The target is a 4Fe-4S dicluster domain-containing protein from a Candidatus Bathyarchaeota archaeon, and the sequence shown may be a single domain of it. The site is a patch of helices and loops where hydrophobic side chains lie among polar and charged ones.

Target sequence: MRITVDLNKCIGCGACELACSQKNDGAFRISKARIRVDKGPETILRDKKFAVYVCHQCENAPCILSCPQGALFKDSTTGIVKVDEDKCIGCSLCVQACPYNAIWIDALKGKAFKCQICDQVQPPCVNICPRNALSIGGGE

The starting design, a 74-residue minibinder: QKIIVEKDDKGITIRAIDKDDDGDEYKVELKIYKNEDGKYSYRLEIYNFKEGNGDKFYKLLKEAIEKLKEILNQ

Folding the sequences together gives this model.
């Protein structure tokens, strides 16, 4: 189960970034977003597809394998890959290991953070998208 | 709160406006432009953001996006 992206529908507005950061961190800013839209230098004036970075909830998660502290783990109930902030030391190995560029270090906390599907409860990114480019899907 | 939709020959602006607890106006603007090549560009702009007002902005953003959805479904 993951946030699935249809890039053909994305318009690059960034509403999903702000919705995510506000719901998850109470911070209405993209630096705290767990989904990110790369608009490129030409996105305002061109009909180009955007890059969207959000966790793929990998079966054999490279972020789990790379973590020396066991801070990244698969929830035994949901199968969702999560970050245990108490174990995380901020080493950034998971950032480098993620093939989808979907894990970041929180500049204030010094801890890794990523999309955890809002524990499958009404992801605001899905709800706010004006083009329905986002959905919960995959290996549910 | 107030939602204004302005339409001209070049595009549509959705302007969502409200007042915070201090009585200061804040707004979210969503602009949709048709370029000369027939493609569309989109811009989301945030005005007068204050720390602590994130929930108010989120509500206002949702209202602007719902208005955009109405326009796109026409």
């Amino acid at each position: 189960m993951r946030i699935t992206v249809d890039l053909n529908k994305c318009i690059g507005c960034g509403a999903c970034e702000l919705a995510c950061s506000q719901k998850n961190d109470g911070a209405f800013r993209i630096s705290k977003a767990r989904i990110r839209v790369d608009k490129g230098p030409e996105t305002i004036l061109r009909d180009k597809k955007f890059a969207v970075y959000v966790c793929h909830q990998c079966e054999n998660a490279p972020c789990i394998l790379s973590c020396p502290q066991g801070a990244l783990f698969k929830d035994s109930t949901t199968g969702i890959v999560k970050v245990d902030e108490d174990k995380c030391i901020g080493c950034s190995l998971c950032v480098q290991a993620c093939p989808y560029n979907a894990i970041w270090i929180d500049a204030l906390k010094g801890k890794a953070f990523k999309c955890q599907i809002c524990d499958q409860v009404q992801p605001p990114c899905v709800n706010i998208c004006p083009r329905n480019a986002l959905s919960i899907g995959g290996g549910e | 709160q107030k939602i204004i939709v302005e339409k001209d020959d070049k595009g549509i602006t959705i302007r969502a406006i409200d007042k915070d607890d201090d009585g200061d106006e804040y707004k979210v603007e969503l602009k949709i432009y048709k370029n000369e090549d027939g493609k569309y560009s989109y811009r989301l702009e945030i005005y007068n953001f204050k720390e602590g007002n994130g929930d108010k902005f989120y509500k206002l953003l949702k209202e602007a996006i719902e208005k955009l959805k109405e326009i796109l479904n026409q």

At the start, the binder's helix lays Phe57, Tyr58, Leu61, Lys62, Ile65, Leu68 and Lys69 across a target surface that includes Ala15, Ala19, Phe28, Ile128 and Pro130. The binder's fourth strand and the following loop reach target Ile11, Phe28 and Arg29. All structures and outcomes here are computed predictions, and real binding may differ. Each mutant is compared with the parent sequence, meaning the best design up to that point.

What happens when F49Y adds a hydroxyl to a ring in the loop before the binder's helix? Predicted affinity is much higher, and the edit is carried forward. Binder Phe49 rests against target Phe28, and Tyr49 does the same. Tyrosine preserves aromatic packing while offering a hydrogen-bonding group, which may help, but the unchanged contact does not explain so large a gain.

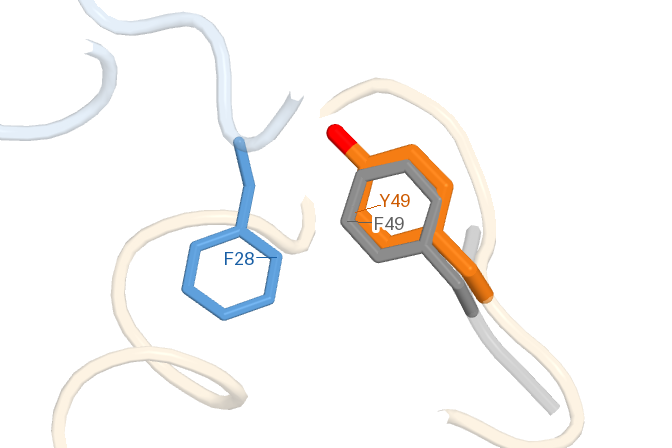
F49Y beside target Phe28, with the old side chain in gray, the new one in orange and the target in blue. Only one of the repeated predictions is pictured each time, with dashes for its possible hydrogen bonds; the text goes by what most predictions agree on, which may be fewer bonds.

How does D37E+L68M fare, changing a binder loop and the helix together? It ranks far worse and is dropped. Binder Asp37 has no stable target partner, whereas Leu68 lies against target Pro130. The mutant cannot be placed on the target with confidence, so its contacts are unknown. Flexible methionine may fit the proline less well than branched leucine, but neither edit is tested alone.

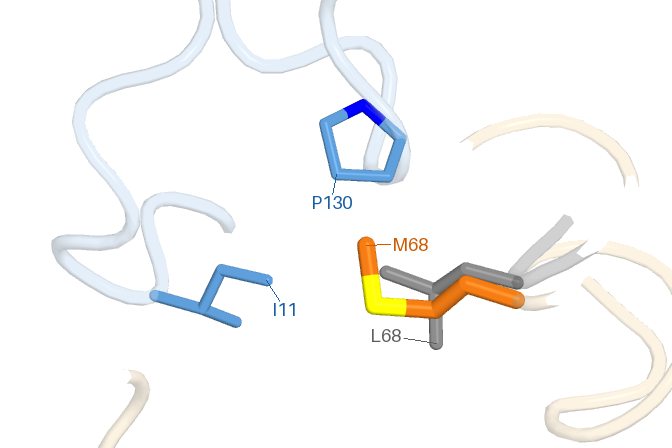
L68M with target Ile11 and Pro130.

What about K69R, which trades one positive side chain for another on the helix? Computed binding goes down, so the lysine stays. Binder Lys69 leans on target Pro130. Arg69 keeps that contact and adds hydrogen bonds to the backbone of target Asn127, Ile128 and Cys129. Perhaps these fail to repay the cost of immobilizing and desolvating the arginine; the added contacts alone would suggest the opposite result.

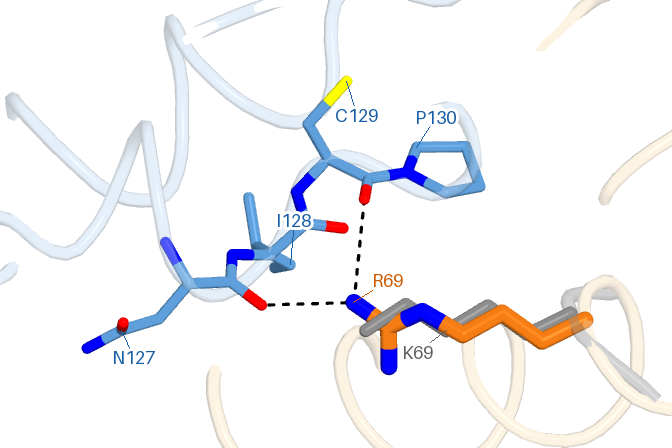
K69R with target Asn127, Ile128, Cys129 and Pro130.

Does moving a side chain's branch point matter, as L44I does on the fourth strand? The mutant ranks better and becomes the parent sequence. Binder Leu44 only grazes target Cys13, Ala15 and Leu18, while Ile44 settles against Ala15 and Leu18. Binder Leu61 also gains contact with target Leu18 in this comparison. Isoleucine, branched next to the backbone, generally suits strands, and its shape may fit this hydrophobic patch more closely.

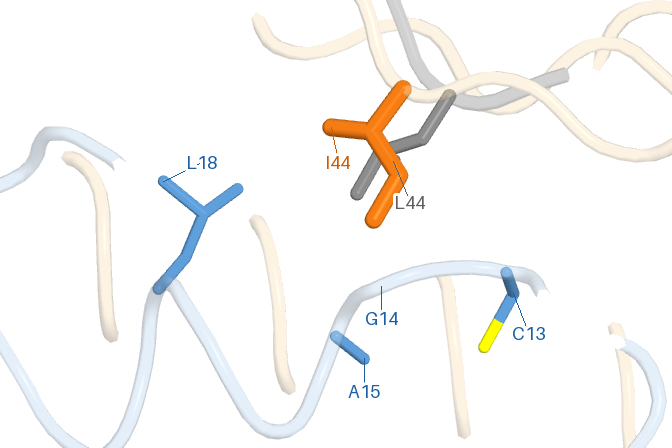
L44I with target Cys13, Gly14, Ala15 and Leu18.

What does Y58W do by enlarging a ring on the helix? The predicted effect is strongly negative, and tyrosine is retained. Binder Tyr58 sits against target Ala19, Gln22 and Phe28. Trp58 still meets Ala19 and Gln22, but exchanges Phe28 for target Pro124 and Ile128. A plausible reading is that the new contacts cannot replace the aromatic partner it gives up.

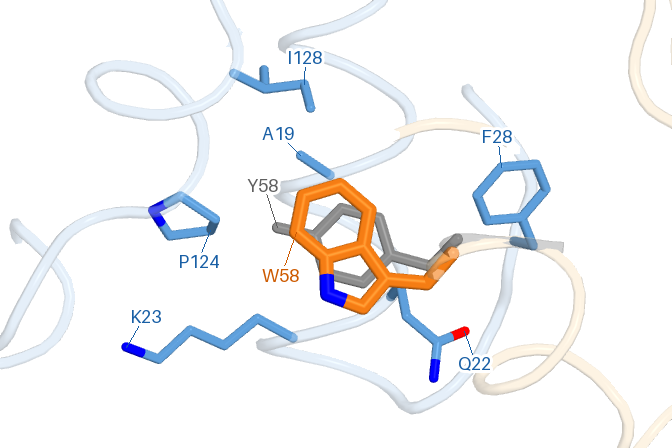
Y58W with target Ala19, Gln22, Lys23, Phe28, Pro124 and Ile128.

And G54S+K69W, with an edit toward each end of the helix? By the model, this mutant is far less likely to bind, and it is set aside. In the parent sequence, binder Gly54 brushes target Gln22 and Phe28, and binder Lys69 meets target Pro130. No reliable arrangement emerges for the mutant. Serine might crowd a close approach, or tryptophan might be too bulky beside the proline, but the two effects cannot be separated.

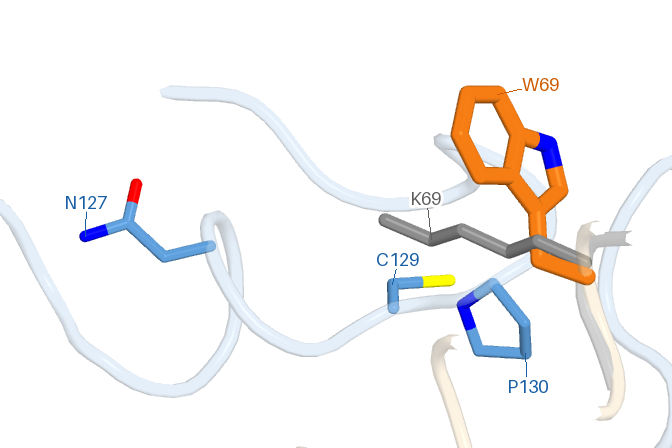
K69W, laid onto the parent sequence's pose, with target Asn127, Cys129 and Pro130.

What comes of lengthening an acidic loop residue with D21E? Predicted affinity is about the same, and the edit is not kept. Neither Asp21 nor Glu21 of the binder holds a steady contact with the target, so preserving the charge here probably leaves the interface undisturbed.

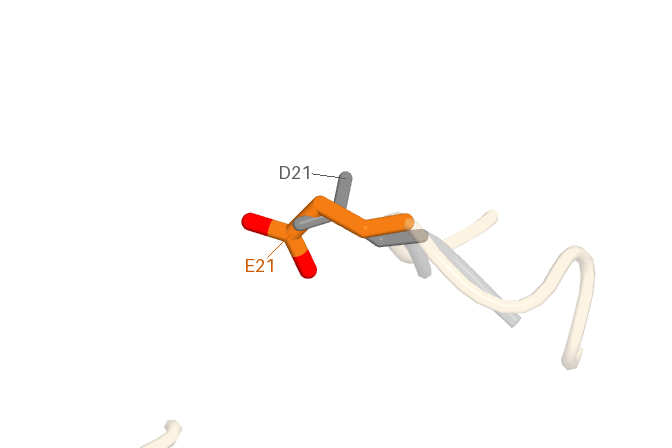
D21E, with no target residue near enough to be drawn.

Where does S41R+A64V land, pairing a fourth-strand edit with a helix edit? Computed binding goes up, and both edits join the parent sequence. Binder Ser41 has no lasting target contact. Arg41 forms a salt bridge with target Glu42, lies along Glu42 and Leu45, and hydrogen bonds to the backbone of target Lys39. Binder position 64 has no steady partner as alanine or valine, and binder Ile44 and Leu61 both lose target Leu18. The long, charged arginine is the visible candidate for the gain, although an indirect contribution from valine cannot be excluded.

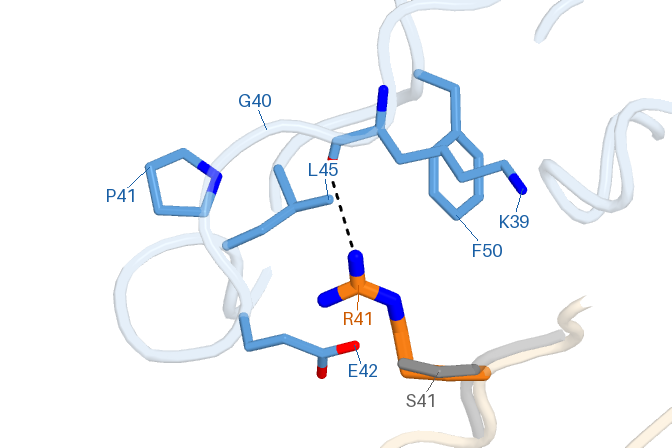
S41R with target Lys39, Gly40, Pro41, Glu42, Leu45 and Phe50.

How does Y58W behave in this updated parent sequence? It ranks worse, and the binder keeps Tyr58. Tryptophan again holds target Ala19 and Gln22 while leaving Phe28 for Pro124 and Ile128. Binder Ile44 regains target Leu18, but binder Tyr33 loses its packing against target Glu42, and binder Leu61 loses target Ala15. A decline in both backgrounds supports the inference that the larger ring fits this spot poorly.

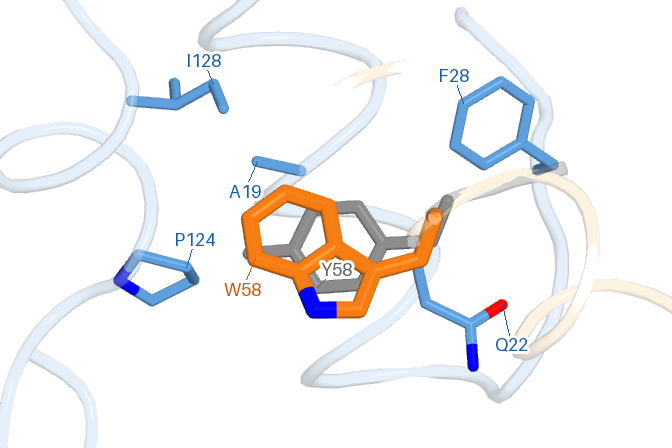
Y58W with target Ala19, Gln22, Phe28, Pro124 and Ile128.

What if I44A+L61I shortens a strand side chain and reshapes one on the helix? Predicted affinity is much lower, and neither edit is kept. Binder Ile44 covers target Cys13 and Ala15, while binder Leu61 spans target Ala15, Phe28 and Ile128. The mutant's position on the target is too uncertain to read. Alanine removes hydrophobic bulk and isoleucine is less at home in a helix than leucine, so either edit, or both, could be responsible.

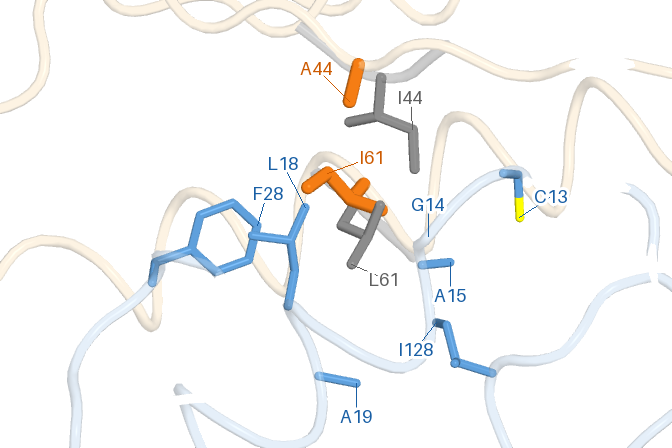
I44A+L61I, laid onto the parent sequence's pose, with target Cys13, Gly14, Ala15, Leu18, Ala19, Phe28 and Ile128.

What follows when G54N puts a polar side chain near the start of the helix? Computed binding falls sharply, so glycine remains. Binder Gly54 only skims target Gln22 and Phe28, whereas Asn54 presses against Gln22 and Gly26 and hydrogen bonds to the Gly26 backbone. Binder Ile44 and Tyr49 pick up target Leu18 and Ala27, respectively, but binder Leu61 loses target Ala15. Making room for a side chain may shift the helix from its preferred seat.

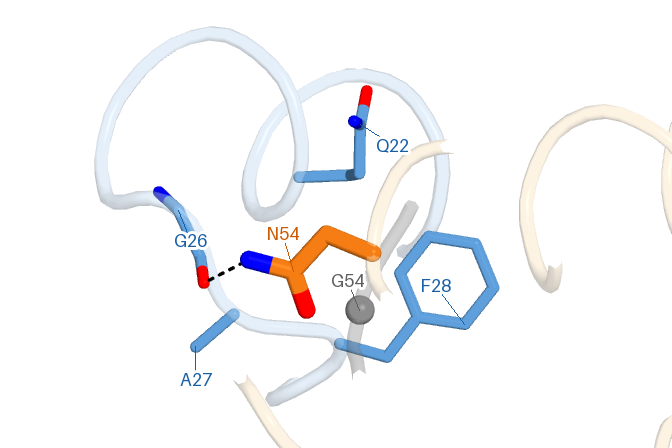
G54N with target Gln22, Gly26, Ala27 and Phe28.

How does the binder take I12T, a more polar residue on its second strand? The predicted effect is roughly neutral, and the parent sequence stands. Neither Ile12 nor Thr12 steadily engages the target, which may be why the change in polarity matters little.

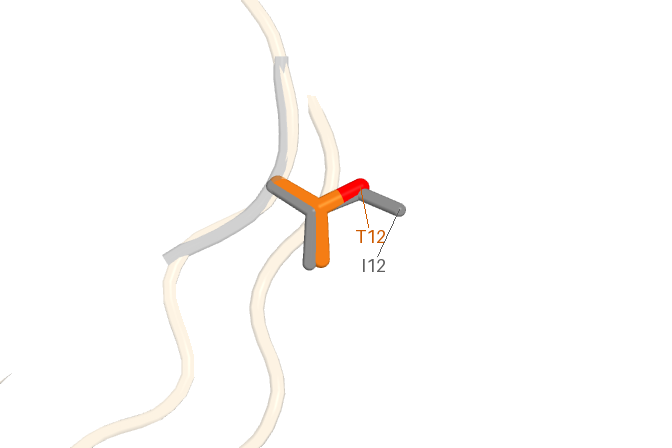
I12T, with no target residue within drawing distance.

What does removing a hydroxyl from the helix with Y58F do? The mutant ranks about the same and is not adopted. Binder Phe58 meets target Ala19, Gln22 and Phe28, just as tyrosine does. Set beside the tryptophan mutants, this suggests that ring size and placement matter more than the hydroxyl. Binder Tyr33 loses its hydrogen bond and packing with target Glu42, at no evident cost.

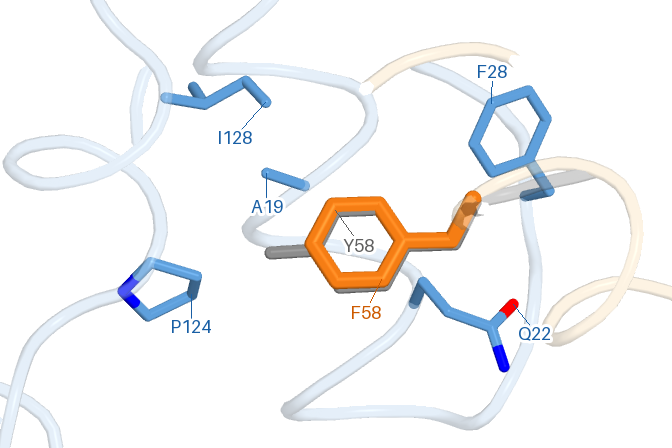
Y58F with target Ala19, Gln22, Phe28, Pro124 and Ile128.

What about N35D+G54N, which combines the helix asparagine with a new acid on the third strand? It ranks far worse and is discarded. Binder Asn35 lightly touches target Glu42 and Leu45, while Asp35 has no steady partner. Binder Asn54 again meets target Gly26 and bonds to its backbone. Binder Ile44 gains target Leu18, while binder Tyr33 and Leu61 lose target Glu42 and Ala15, respectively. Since G54N alone causes a large decline, it could account for this one without any help from N35D.

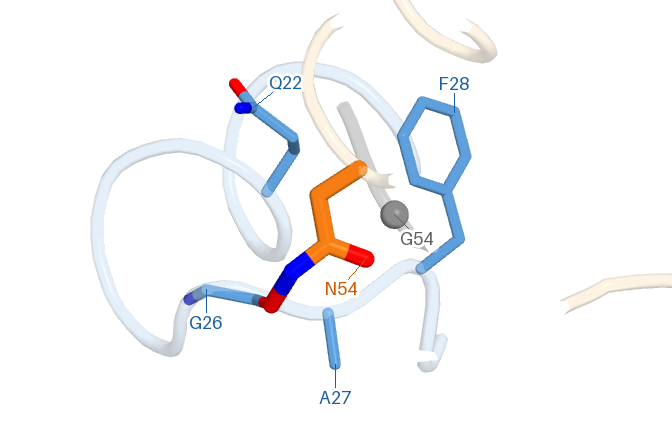
The G54N edit of N35D+G54N, with target Gln22, Gly26, Ala27 and Phe28.

What is the result of trimming a mid-helix side chain with I65A? The model makes this mutant much less likely to bind, and isoleucine stays. Binder Ile65 bridges target Ala15, Ile128 and Pro130, but Ala65 reaches only Ile128. Target Phe28 also loses its contact with binder Tyr58 and its backbone hydrogen bond with binder Tyr49. Binder Tyr58, Leu61 and Leu72 find target Lys23, Ala19 and Arg131, respectively, apparently without compensating. The isoleucine's bulk probably helps seat the whole helix.

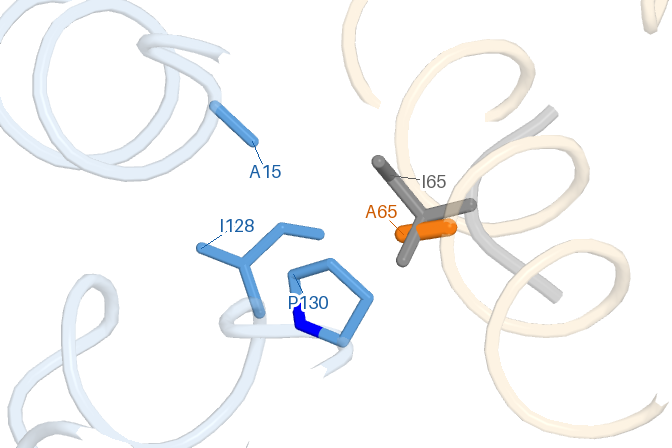
I65A with target Ala15, Ile128 and Pro130.

What happens when E36D shortens an acidic side chain in a binder loop? Computed binding is essentially unchanged, and the edit is left out. Binder Glu36 scarcely reaches target Thr43, and Asp36 has no stable contact. Binder Tyr33 again lets go of target Glu42, further suggesting that this pairing is dispensable.

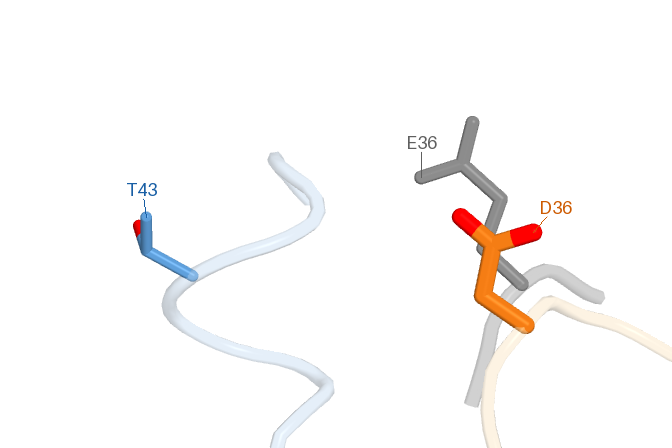
E36D with target Thr43.

The best design overall is F49Y+L44I+S41R+A64V. It ranks far better than the starting design, and its interface is predicted with confidence.

Its sequence: QKIIVEKDDKGITIRAIDKDDDGDEYKVELKIYKNEDGKYRYRIEIYNYKEGNGDKFYKLLKEVIEKLKEILNQ

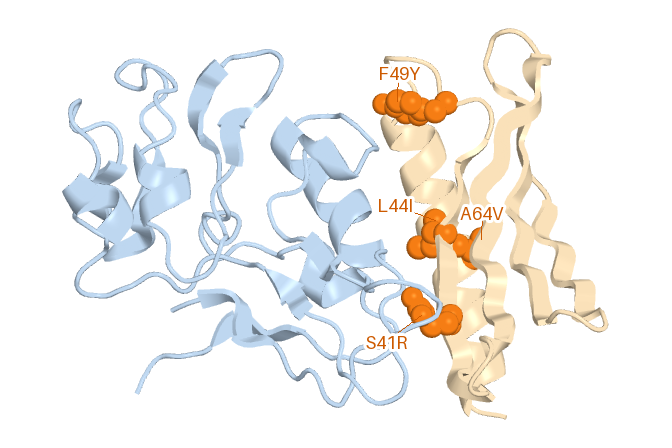
The whole final complex, with the target in pale blue, the binder in pale orange and the side chains that differ from the start as orange spheres.

So what does this target want from a binder? The predictions favor a closely fitted hydrophobic center over target Ala15, Phe28, Ile128 and Pro130. On the binder, that means isoleucine's bulk at 65, isoleucine over leucine at 44, and probably leucine at 61, though that position is changed only alongside another. Around target Phe28, they favor tyrosine at binder position 49, tyrosine or phenylalanine at 58, and glycine at 54. At the edge, they favor binder Arg41 reaching target Glu42, with the caution that it is tested only together with Val64.

The predictions argue against tryptophan at binder position 58, asparagine at 54, alanine at 65 and arginine at 69, and against the pairs D37E+L68M, G54S+K69W and I44A+L61I. The edits at binder positions 12, 21 and 36 make little difference. Several mutants gain contacts or hydrogen bonds and still rank worse, so an added interaction is best judged by how the whole modelled interface fits around it.